Side-chain swaps in a nanobody against an SRPBCC family protein

A helix-borne phenylalanine marked the middle of the binding site on the target, an SRPBCC family protein from an unclassified Nitrosopumilus. All structures and binding changes described here were computed, and none was measured at the bench.

Target sequence: MTARAPPDRVWSIISNIAGLPAWAAGAKKTTYLSKKRRGVGAARLITFEDGSRVEEHVTSWKAGESYTYVATSGLPVRAYVATISIRGARRGTEITWQSFICADMKEKEFAGFLAFMGSFYDSSLGNLKGLLERPRCK

Starting nanobody sequence: QVQLVESGGGLVQAGGSLRLSCAASGSIKFIYLMGWYRQAPGKQRELVAAINILGDTDYADSVKGRFTLSRDNAKNTVYLQMNSLKPEDTAVYYCNVKTFSSYWGQGTQVTVSS

Predicted complex (target, then binder):
Amino acid sequence: MTARAPPDRVWSIISNIAGLPAWAAGAKKTTYLSKKRRGVGAARLITFEDGSRVEEHVTSWKAGESYTYVATSGLPVRAYVATISIRGARRGTEITWQSFICADMKEKEFAGFLAFMGSFYDSSLGNLKGLLERPRCK
Amino acid sequence: QVQLVESGGGLVQAGGSLRLSCAASGSIKFIYLMGWYRQAPGKQRELVAAINILGDTDYADSVKGRFTLSRDNAKNTVYLQMNSLKPEDTAVYYCNVKTFSSYWGQGTQVTVSS
């Protein structure tokens, strides 16, 4: 996805790992589980509007470029490793949100979970693009 | 806050039919799986039927050809049509809805008399 905003502005929003309620679909509250607020070892608890809770820990951090995190609880998976990254593009900033997922699910249940995660990423990045491109007029 | 409203259970003679309904409401953005589990006395809870966000269905072998799961995405509702019921189908049937978390109905009794 490409947002019409400079990379520094995009990074300032996504690097605030507790700022998810401003743009992540269905996120109600995000709090730190760690003293660190950025970089490797920073951790967050996400509470969604439906009451779901997900714990995530940052495992890699490239300031101005990307961070990678793992889910440690709250997802029905053996492993969830995700990266959100940005790079400059001719028309603004390209934003990519990707994950590696391993789960003890039957094939059709897993396909549904992957589609669900894809829909969550697409909706969340759409909200982020709206936040970056169209400041509200009064 | 997810609320599940189940209906359609009861007592039926062998060979009969019942239709279970489960509507999910509340603060729900995405549902990746909806379906039904059942638990007979002294047994473990088992999957009966589930449908994912793509429309794929999965059925327990013991109910294939007899039970049909369908959904209404606009209403976040899943229906289980149970035909050719057997005494072995007697159990409490639980609606299950999965988002990032898993939500369960309170259960509805289905009793199939011989």
């Amino acid at each position: 996805m490409t947002a019409r905003a400079p990379p520094d502005r995009v990074w300032s929003i996504i690097s605030n790992i507790a700022g998810l309620p401003a743009w992540a679909a269905g996120a109600k509250k995000t709090t730190y589980l760690s003293k660190k607020r950025r970089g490797v070892g920073a951790a967050r608890l996400i509470t969604f509007e439906d009451g779901s809770r997900v714990e995530e820990h940052v495992t890699s951090w490239k300031a101005g470029e990307s961070y990678t995190y793992v889910a440690t609880s709250g997802l029905p998976v053996r492993a969830y490793v995700a990266t959100i990254s940005i790079r400059g593009a001719r028309r603004g900033t390209e934003i990519t949100w990707q994950s590696f997922i391993c789960a003890d699910m039957k094939e059709k249940e897993f396909a549904g979970f992957l589609a669900f995660m894809g829909s969550f990423y697409d909706s969340s990045l759409g909200n982020l693009k709206g936040l970056l491109e169209r400041p509200r007029c009064k | 806050q997810v609320q599940l409203v189940e209906s359609g259970g009861g007592l039926v003679q062998a060979g009969g039919s019942l239709r279970l309904s489960c509507a999910a409401s509340g603060s729900i953005k995405f549902i990746y799986l909806m379906g039904w589990y059942r638990q007979a006395p002294g047994k473990q809870r088992e999957l009966v039927a589930a449908i994912n966000i793509l429309g794929d269905t999965d059925y327990a072998d013991s109910v294939k050809g007899r039970f049909t799961l369908s959904r209404d995405n606009a209403k976040n509702t899943v229906y289980l049509q149970m035909n050719s019921l057997k005494p072995e189908d007697t159990a409490v049937y639980y609606c299950n809805v999965k988002t990032f978390s898993s939500y369960w109905g309170q259960g509805t009794q289905v009793t199939v008399s011989s």

Residues were numbered sequentially along each chain, without an antibody numbering scheme. The phenylalanine, target Phe116, belonged to a hydrophobic patch with Phe48, Leu75 and Met117. Target Glu49 and Asp50 formed an acidic loop on one side, and Lys106, Lys108 and Glu109 a charged flank on another. Each design was built on the template, the best sequence up to that point, and compared with it.

The first design combined K98N and F100P in CDR3, and predicted affinity decreased. Binder Lys98 had formed a salt bridge with target Glu109, whereas the neutral asparagine found no lasting partner. Binder Phe100 had lain against target Phe48, Leu75, Phe116, Met117 and Phe120, of which proline reached only Leu75 and Phe116. Either loss could have been responsible.

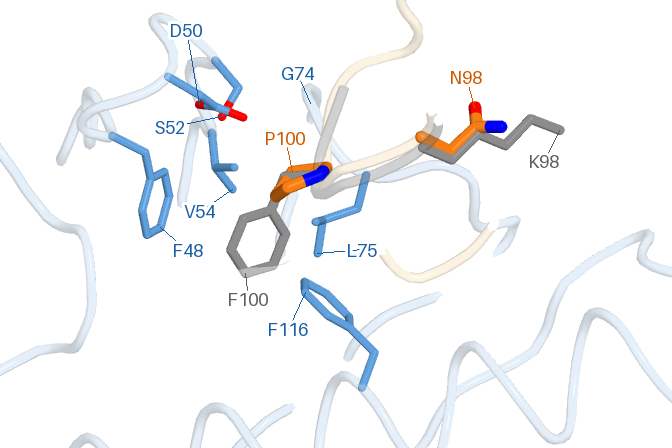
F100P and K98N near target Phe48, Leu75 and Phe116, with old side chains in gray, new ones in orange and target residues in blue. Each close-up shows one of several predicted models, with close polar atoms joined by dashes; a bond that most other predictions lack is treated as absent in the text.

D58T, in CDR2, was predicted to impair binding. Binder Asp58 had paired with target Lys106, and the uncharged threonine kept no steady contact. The salt bridge from binder Lys98 to target Glu109 also disappeared, as did the hydrogen bond from the binder Thr57 backbone to target Lys108. This suggested that the aspartate helped seat the nanobody on the charged flank.

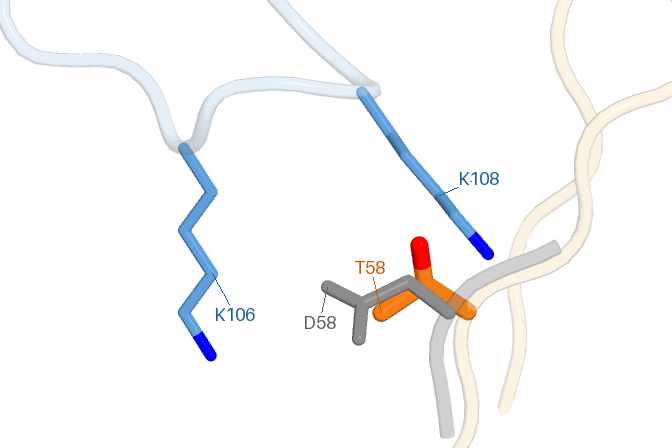
D58T beside target Lys106 and Lys108.

F100H alone was expected to hurt severely. The nanobody could no longer be placed reliably on the target, so there were no new contacts to compare. Histidine is smaller and more polar than phenylalanine, and probably suited the patch around target Phe48, Leu75 and Phe116 poorly.

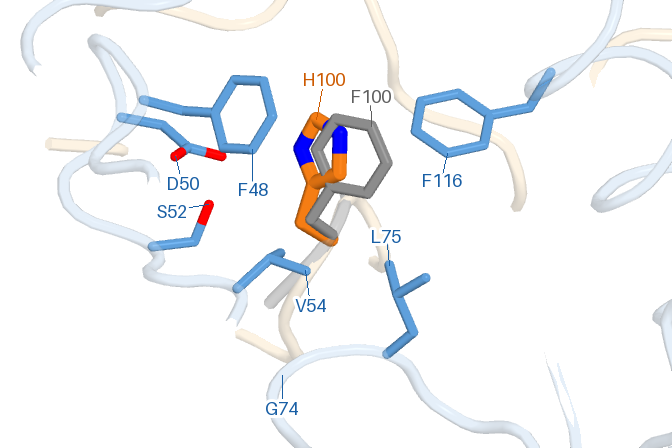
F100H with target Phe48, Val54, Leu75 and Phe116.

The CDR1 pair K29S and F30I left predicted affinity essentially unchanged. Binder Lys29 had only grazed target Gly26, while serine hydrogen-bonded to target Asp50. Binder Phe30 had touched target Ala25, Phe116, Ser119 and Phe120, but isoleucine retained just Phe116. The gain and loss may have cancelled, or neither mattered much, and the template was kept.

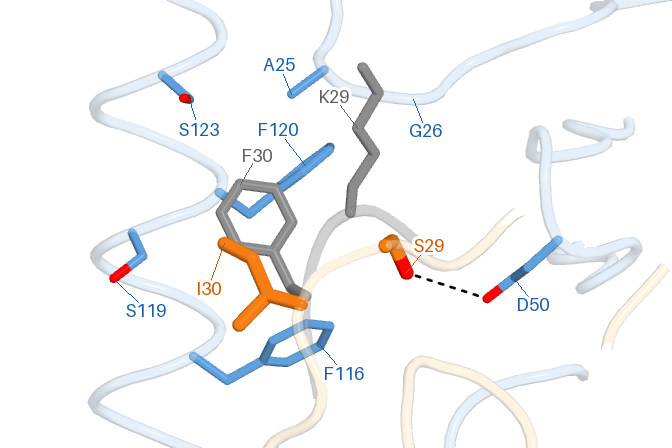
F30I and K29S near target Gly26, Asp50, Phe116 and Phe120.

K29R in CDR1 with I53F in CDR2 came out ahead in the prediction. Binder Arg29 formed a salt bridge with target Glu49 that the lysine had not made. Binder Ile53 had touched only target Gly112, whereas phenylalanine extended along the helix to Ala115, Phe116 and Ser119. Small residues such as glycine and alanine leave room for a ring to lie against a helix. Either swap could explain the gain, and both entered the template.

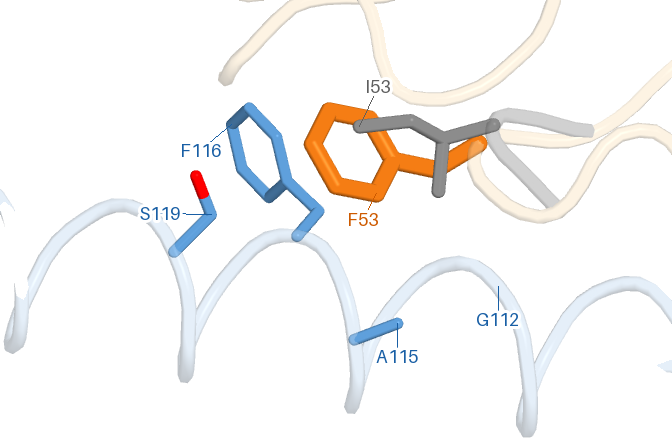
I53F against target Gly112, Ala115, Phe116 and Ser119.

With D58W and F100H together, predicted affinity fell. Binder Trp58 rested on target Lys108 and Glu109 in place of the aspartate's salt bridge to Lys106. Histidine at binder position 100 did settle into the hydrophobic patch this time, adding target Ser52 and Val54 but losing Met117. The adjacent binder Ser101 lost its hydrogen bonding to target Ser52. Both positions had already fared poorly when changed singly, so both may have contributed.

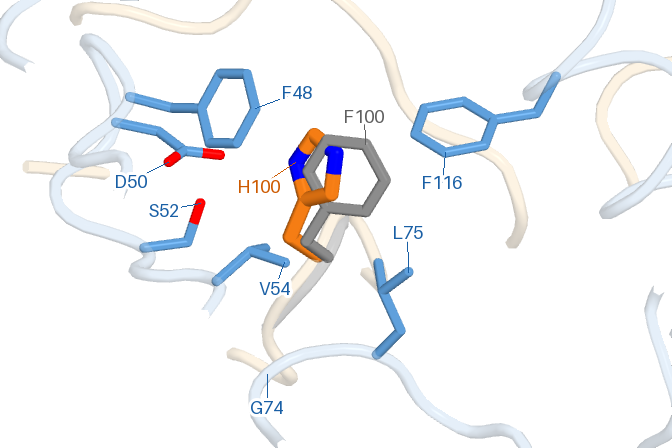
F100H among target Phe48, Ser52, Val54, Leu75 and Phe116.

T57I, in CDR2, made no appreciable difference to predicted binding. Binder residue 57 hydrogen-bonded to target Lys108 through its backbone, which isoleucine did as well as threonine. The swap was not retained.

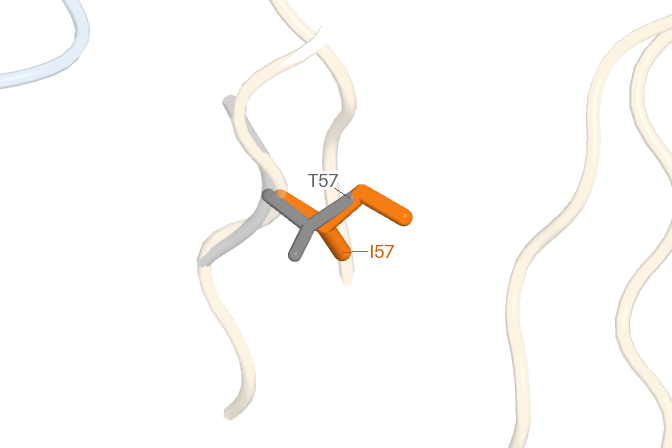
T57I, with no target residue near enough to be drawn.

Pairing L54Y in CDR2 with F100L in CDR3 was predicted to impair binding greatly, and no dependable binding arrangement emerged. Binder Leu54 had sat on target Ala111 and Ala115, where tyrosine may have been too bulky. Leucine at binder position 100 remained hydrophobic but lacked the broad ring that had covered the patch. The two effects could not be separated.

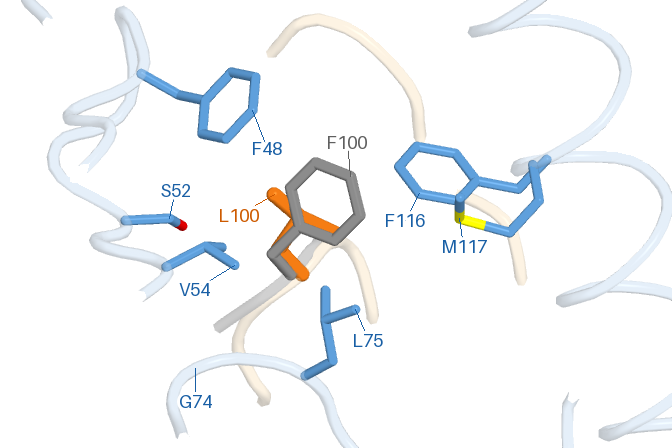
F100L with target Phe48, Leu75, Phe116 and Met117.

The single CDR1 swap L33N was expected to help. Binder residue 33 lay against target Glu109 both before and after, and a polar amide was plausibly a better neighbor for that carboxylate than leucine. Elsewhere, binder Tyr32 regained target Gly112 but lost its hydrogen bond to Glu109, so the contacts gave no clear explanation. Asn33 joined the template.

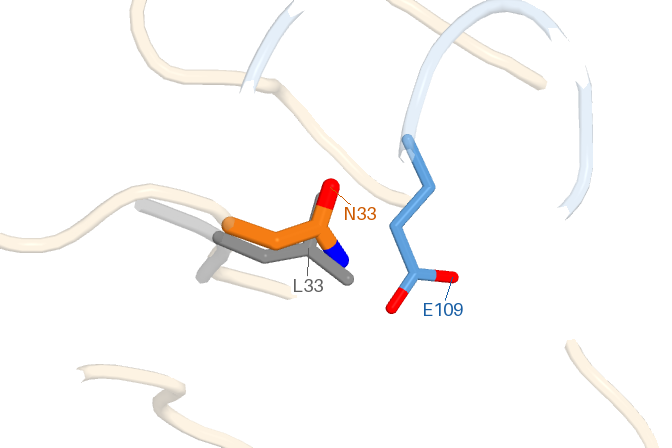
L33N next to target Glu109.

Predicted affinity increased with F30L in CDR1 and G55D in CDR2. Binder Phe30 had faced target Phe116, Ser119 and Phe120, whereas leucine lay against Phe48 and Asp50. Binder Gln1 and Ser27 gained hydrogen bonds to the backbone of the target's acidic loop, while binder Tyr32 left target Pro76 and Met105. The smaller side chain may have let CDR1 settle against that loop. Binder position 55 had no stable target contact as glycine or aspartate, though an indirect effect remained possible. Both swaps were carried forward.

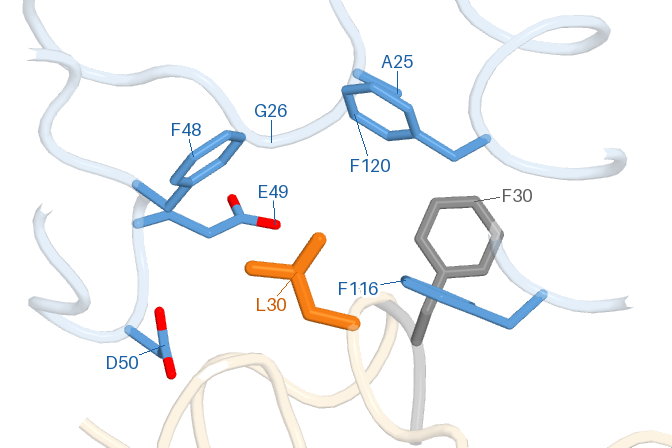
F30L near target Phe48, Glu49, Asp50 and Phe116.

L30W with T57D came out behind in the prediction. Binder Trp30 turned toward target Ala25, Phe116 and Phe120, much as the original phenylalanine had, and the hydrogen bonds newly made by binder Gln1 and Ser27 were lost. Binder Asp57 kept the backbone bond to target Lys108. A large ring at position 30 thus seemed to work against the fit at the acidic loop, although the added charge was not ruled out.

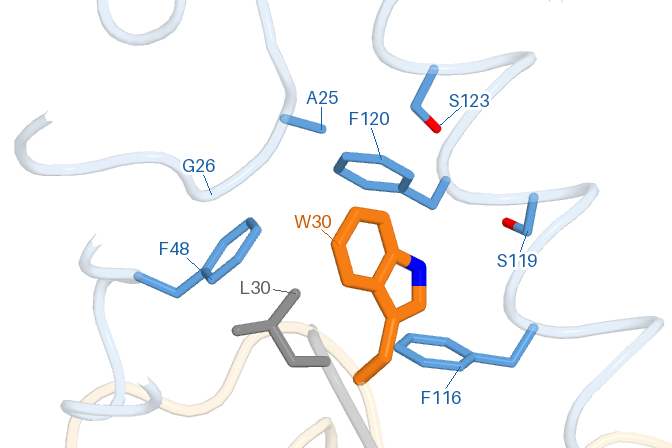
L30W near target Ala25, Phe116 and Phe120.

Y32N in CDR1 with F53Y in CDR2 was expected to hurt. Binder Tyr32 had hydrogen-bonded to target Glu109 and lain against Phe113 and Phe116, but the short asparagine touched only Phe116. Binder Tyr53 preserved the phenylalanine's helix contacts and added a hydrogen bond to target Ser119. Position 32 was therefore the likelier source of the decline.

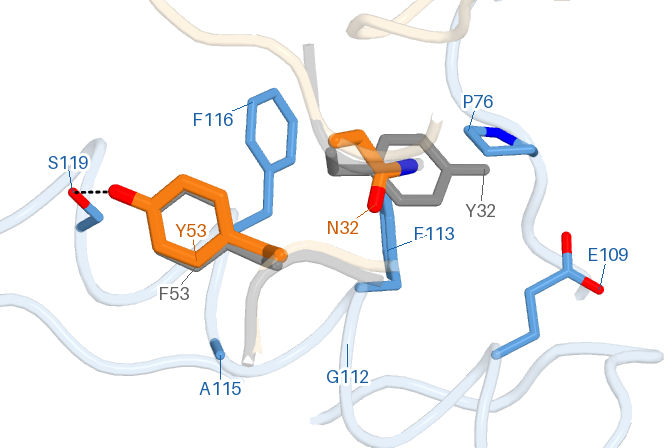
F53Y and Y32N along target Glu109, Phe113, Phe116 and Ser119.

S27Y in CDR1, combined with T57I, came out level in the prediction. Binder Tyr27 still lay against target Glu49 and Asp50 but gave up the serine's hydrogen bonds to their backbone, and binder Ile57 again held target Lys108 through its own backbone. Binder Thr99 gained a hydrogen bond to target Ser52. The bonds from the serine side chain appeared replaceable, and the template stayed as it was.

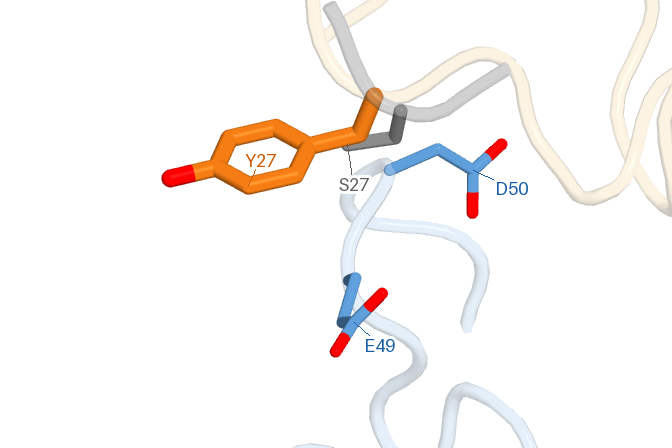
S27Y beside target Glu49 and Asp50.

Y32Q with T99S in CDR3 sharply decreased predicted affinity. Binder Gln32 still touched target Phe113 and Phe116 but lost Glu109. Binder Ser99 kept the threonine's hydrogen bond to target Asp50 and added one to Ser52, while losing the close packing on Asp50. Binder Gln1 and Ser27 also rearranged on the acidic loop. Removal of the tyrosine was again a likely cause, though it was not isolated.

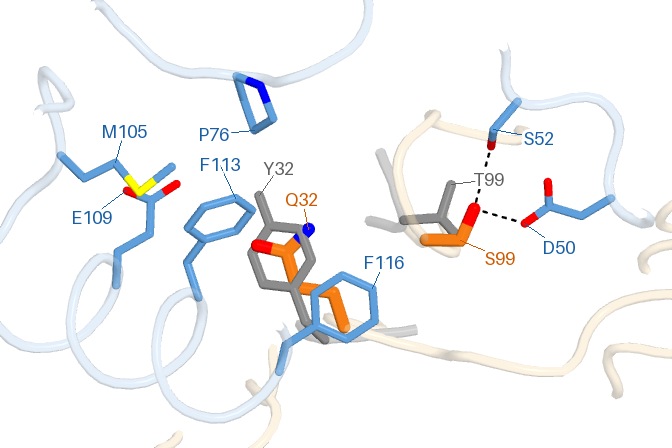
Y32Q and T99S with target Asp50, Ser52, Glu109, Phe113 and Phe116.

Y32F together with K98T fell far behind in the prediction. Binder Phe32 contacted target Met105, Gly112, Phe113 and Phe116, but had no hydroxyl to offer Glu109. Binder Thr98 made no steady contact where lysine had formed a salt bridge with that same glutamate. Leaving target Glu109 without either partner probably outweighed the extra hydrophobic contact.

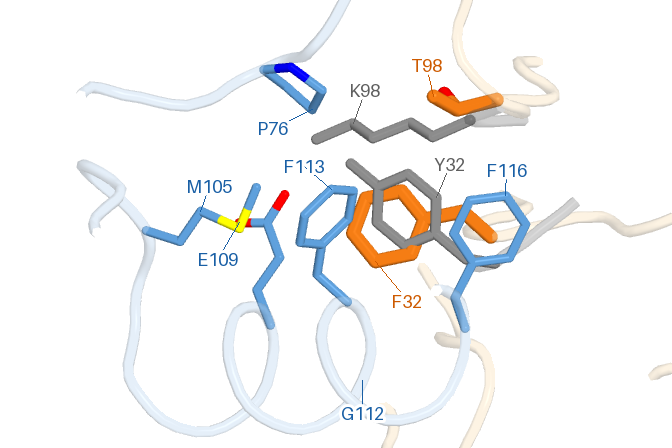
Y32F and K98T near target Met105, Glu109, Phe113 and Phe116.

The best design overall carried K29R, F30L, L33N, I53F and G55D. It was predicted to bind far better than the starting nanobody, and its interface was modelled with confidence.

Final nanobody sequence: QVQLVESGGGLVQAGGSLRLSCAASGSIRLIYNMGWYRQAPGKQRELVAAINFLDDTDYADSVKGRFTLSRDNAKNTVYLQMNSLKPEDTAVYYCNVKTFSSYWGQGTQVTVSS

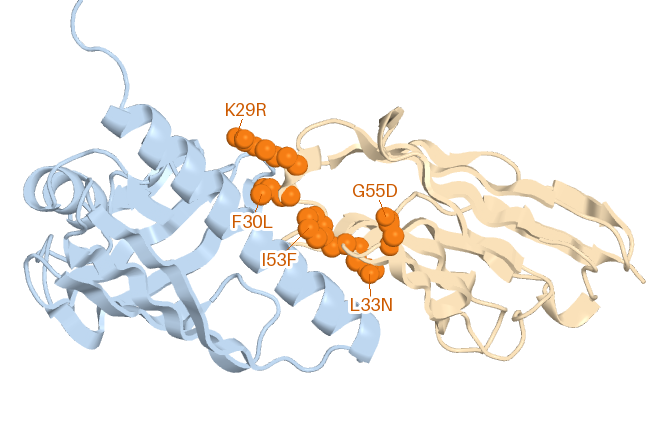
The final complex, with the target in pale blue, the binder in pale orange and side chains that differ from the start as orange spheres.

Overall, the predictions favored hydrophobic rings at the center of this site and complementary polar groups at its edges. On the binder, they favored Phe100 in the patch around target Phe116, Phe53 and Leu54 along the helix, and Tyr32, Asn33 and Lys98 around target Glu109. They also favored binder Asp58 near target Lys106 and Lys108, Arg29 opposite target Glu49, and the modestly sized Leu30 beside Thr99 at the acidic loop. Only Phe100, Asp58 and Asn33 were supported by single swaps, and the rest were inferred from pairs. Binder positions 27 and 57 tolerated the larger side chains tried. The changes to avoid, by these predictions, were a smaller or more polar residue at binder position 100, loss of the charge at 58 or 98, replacement of Tyr32, and probably a bulky ring at 30 or 54.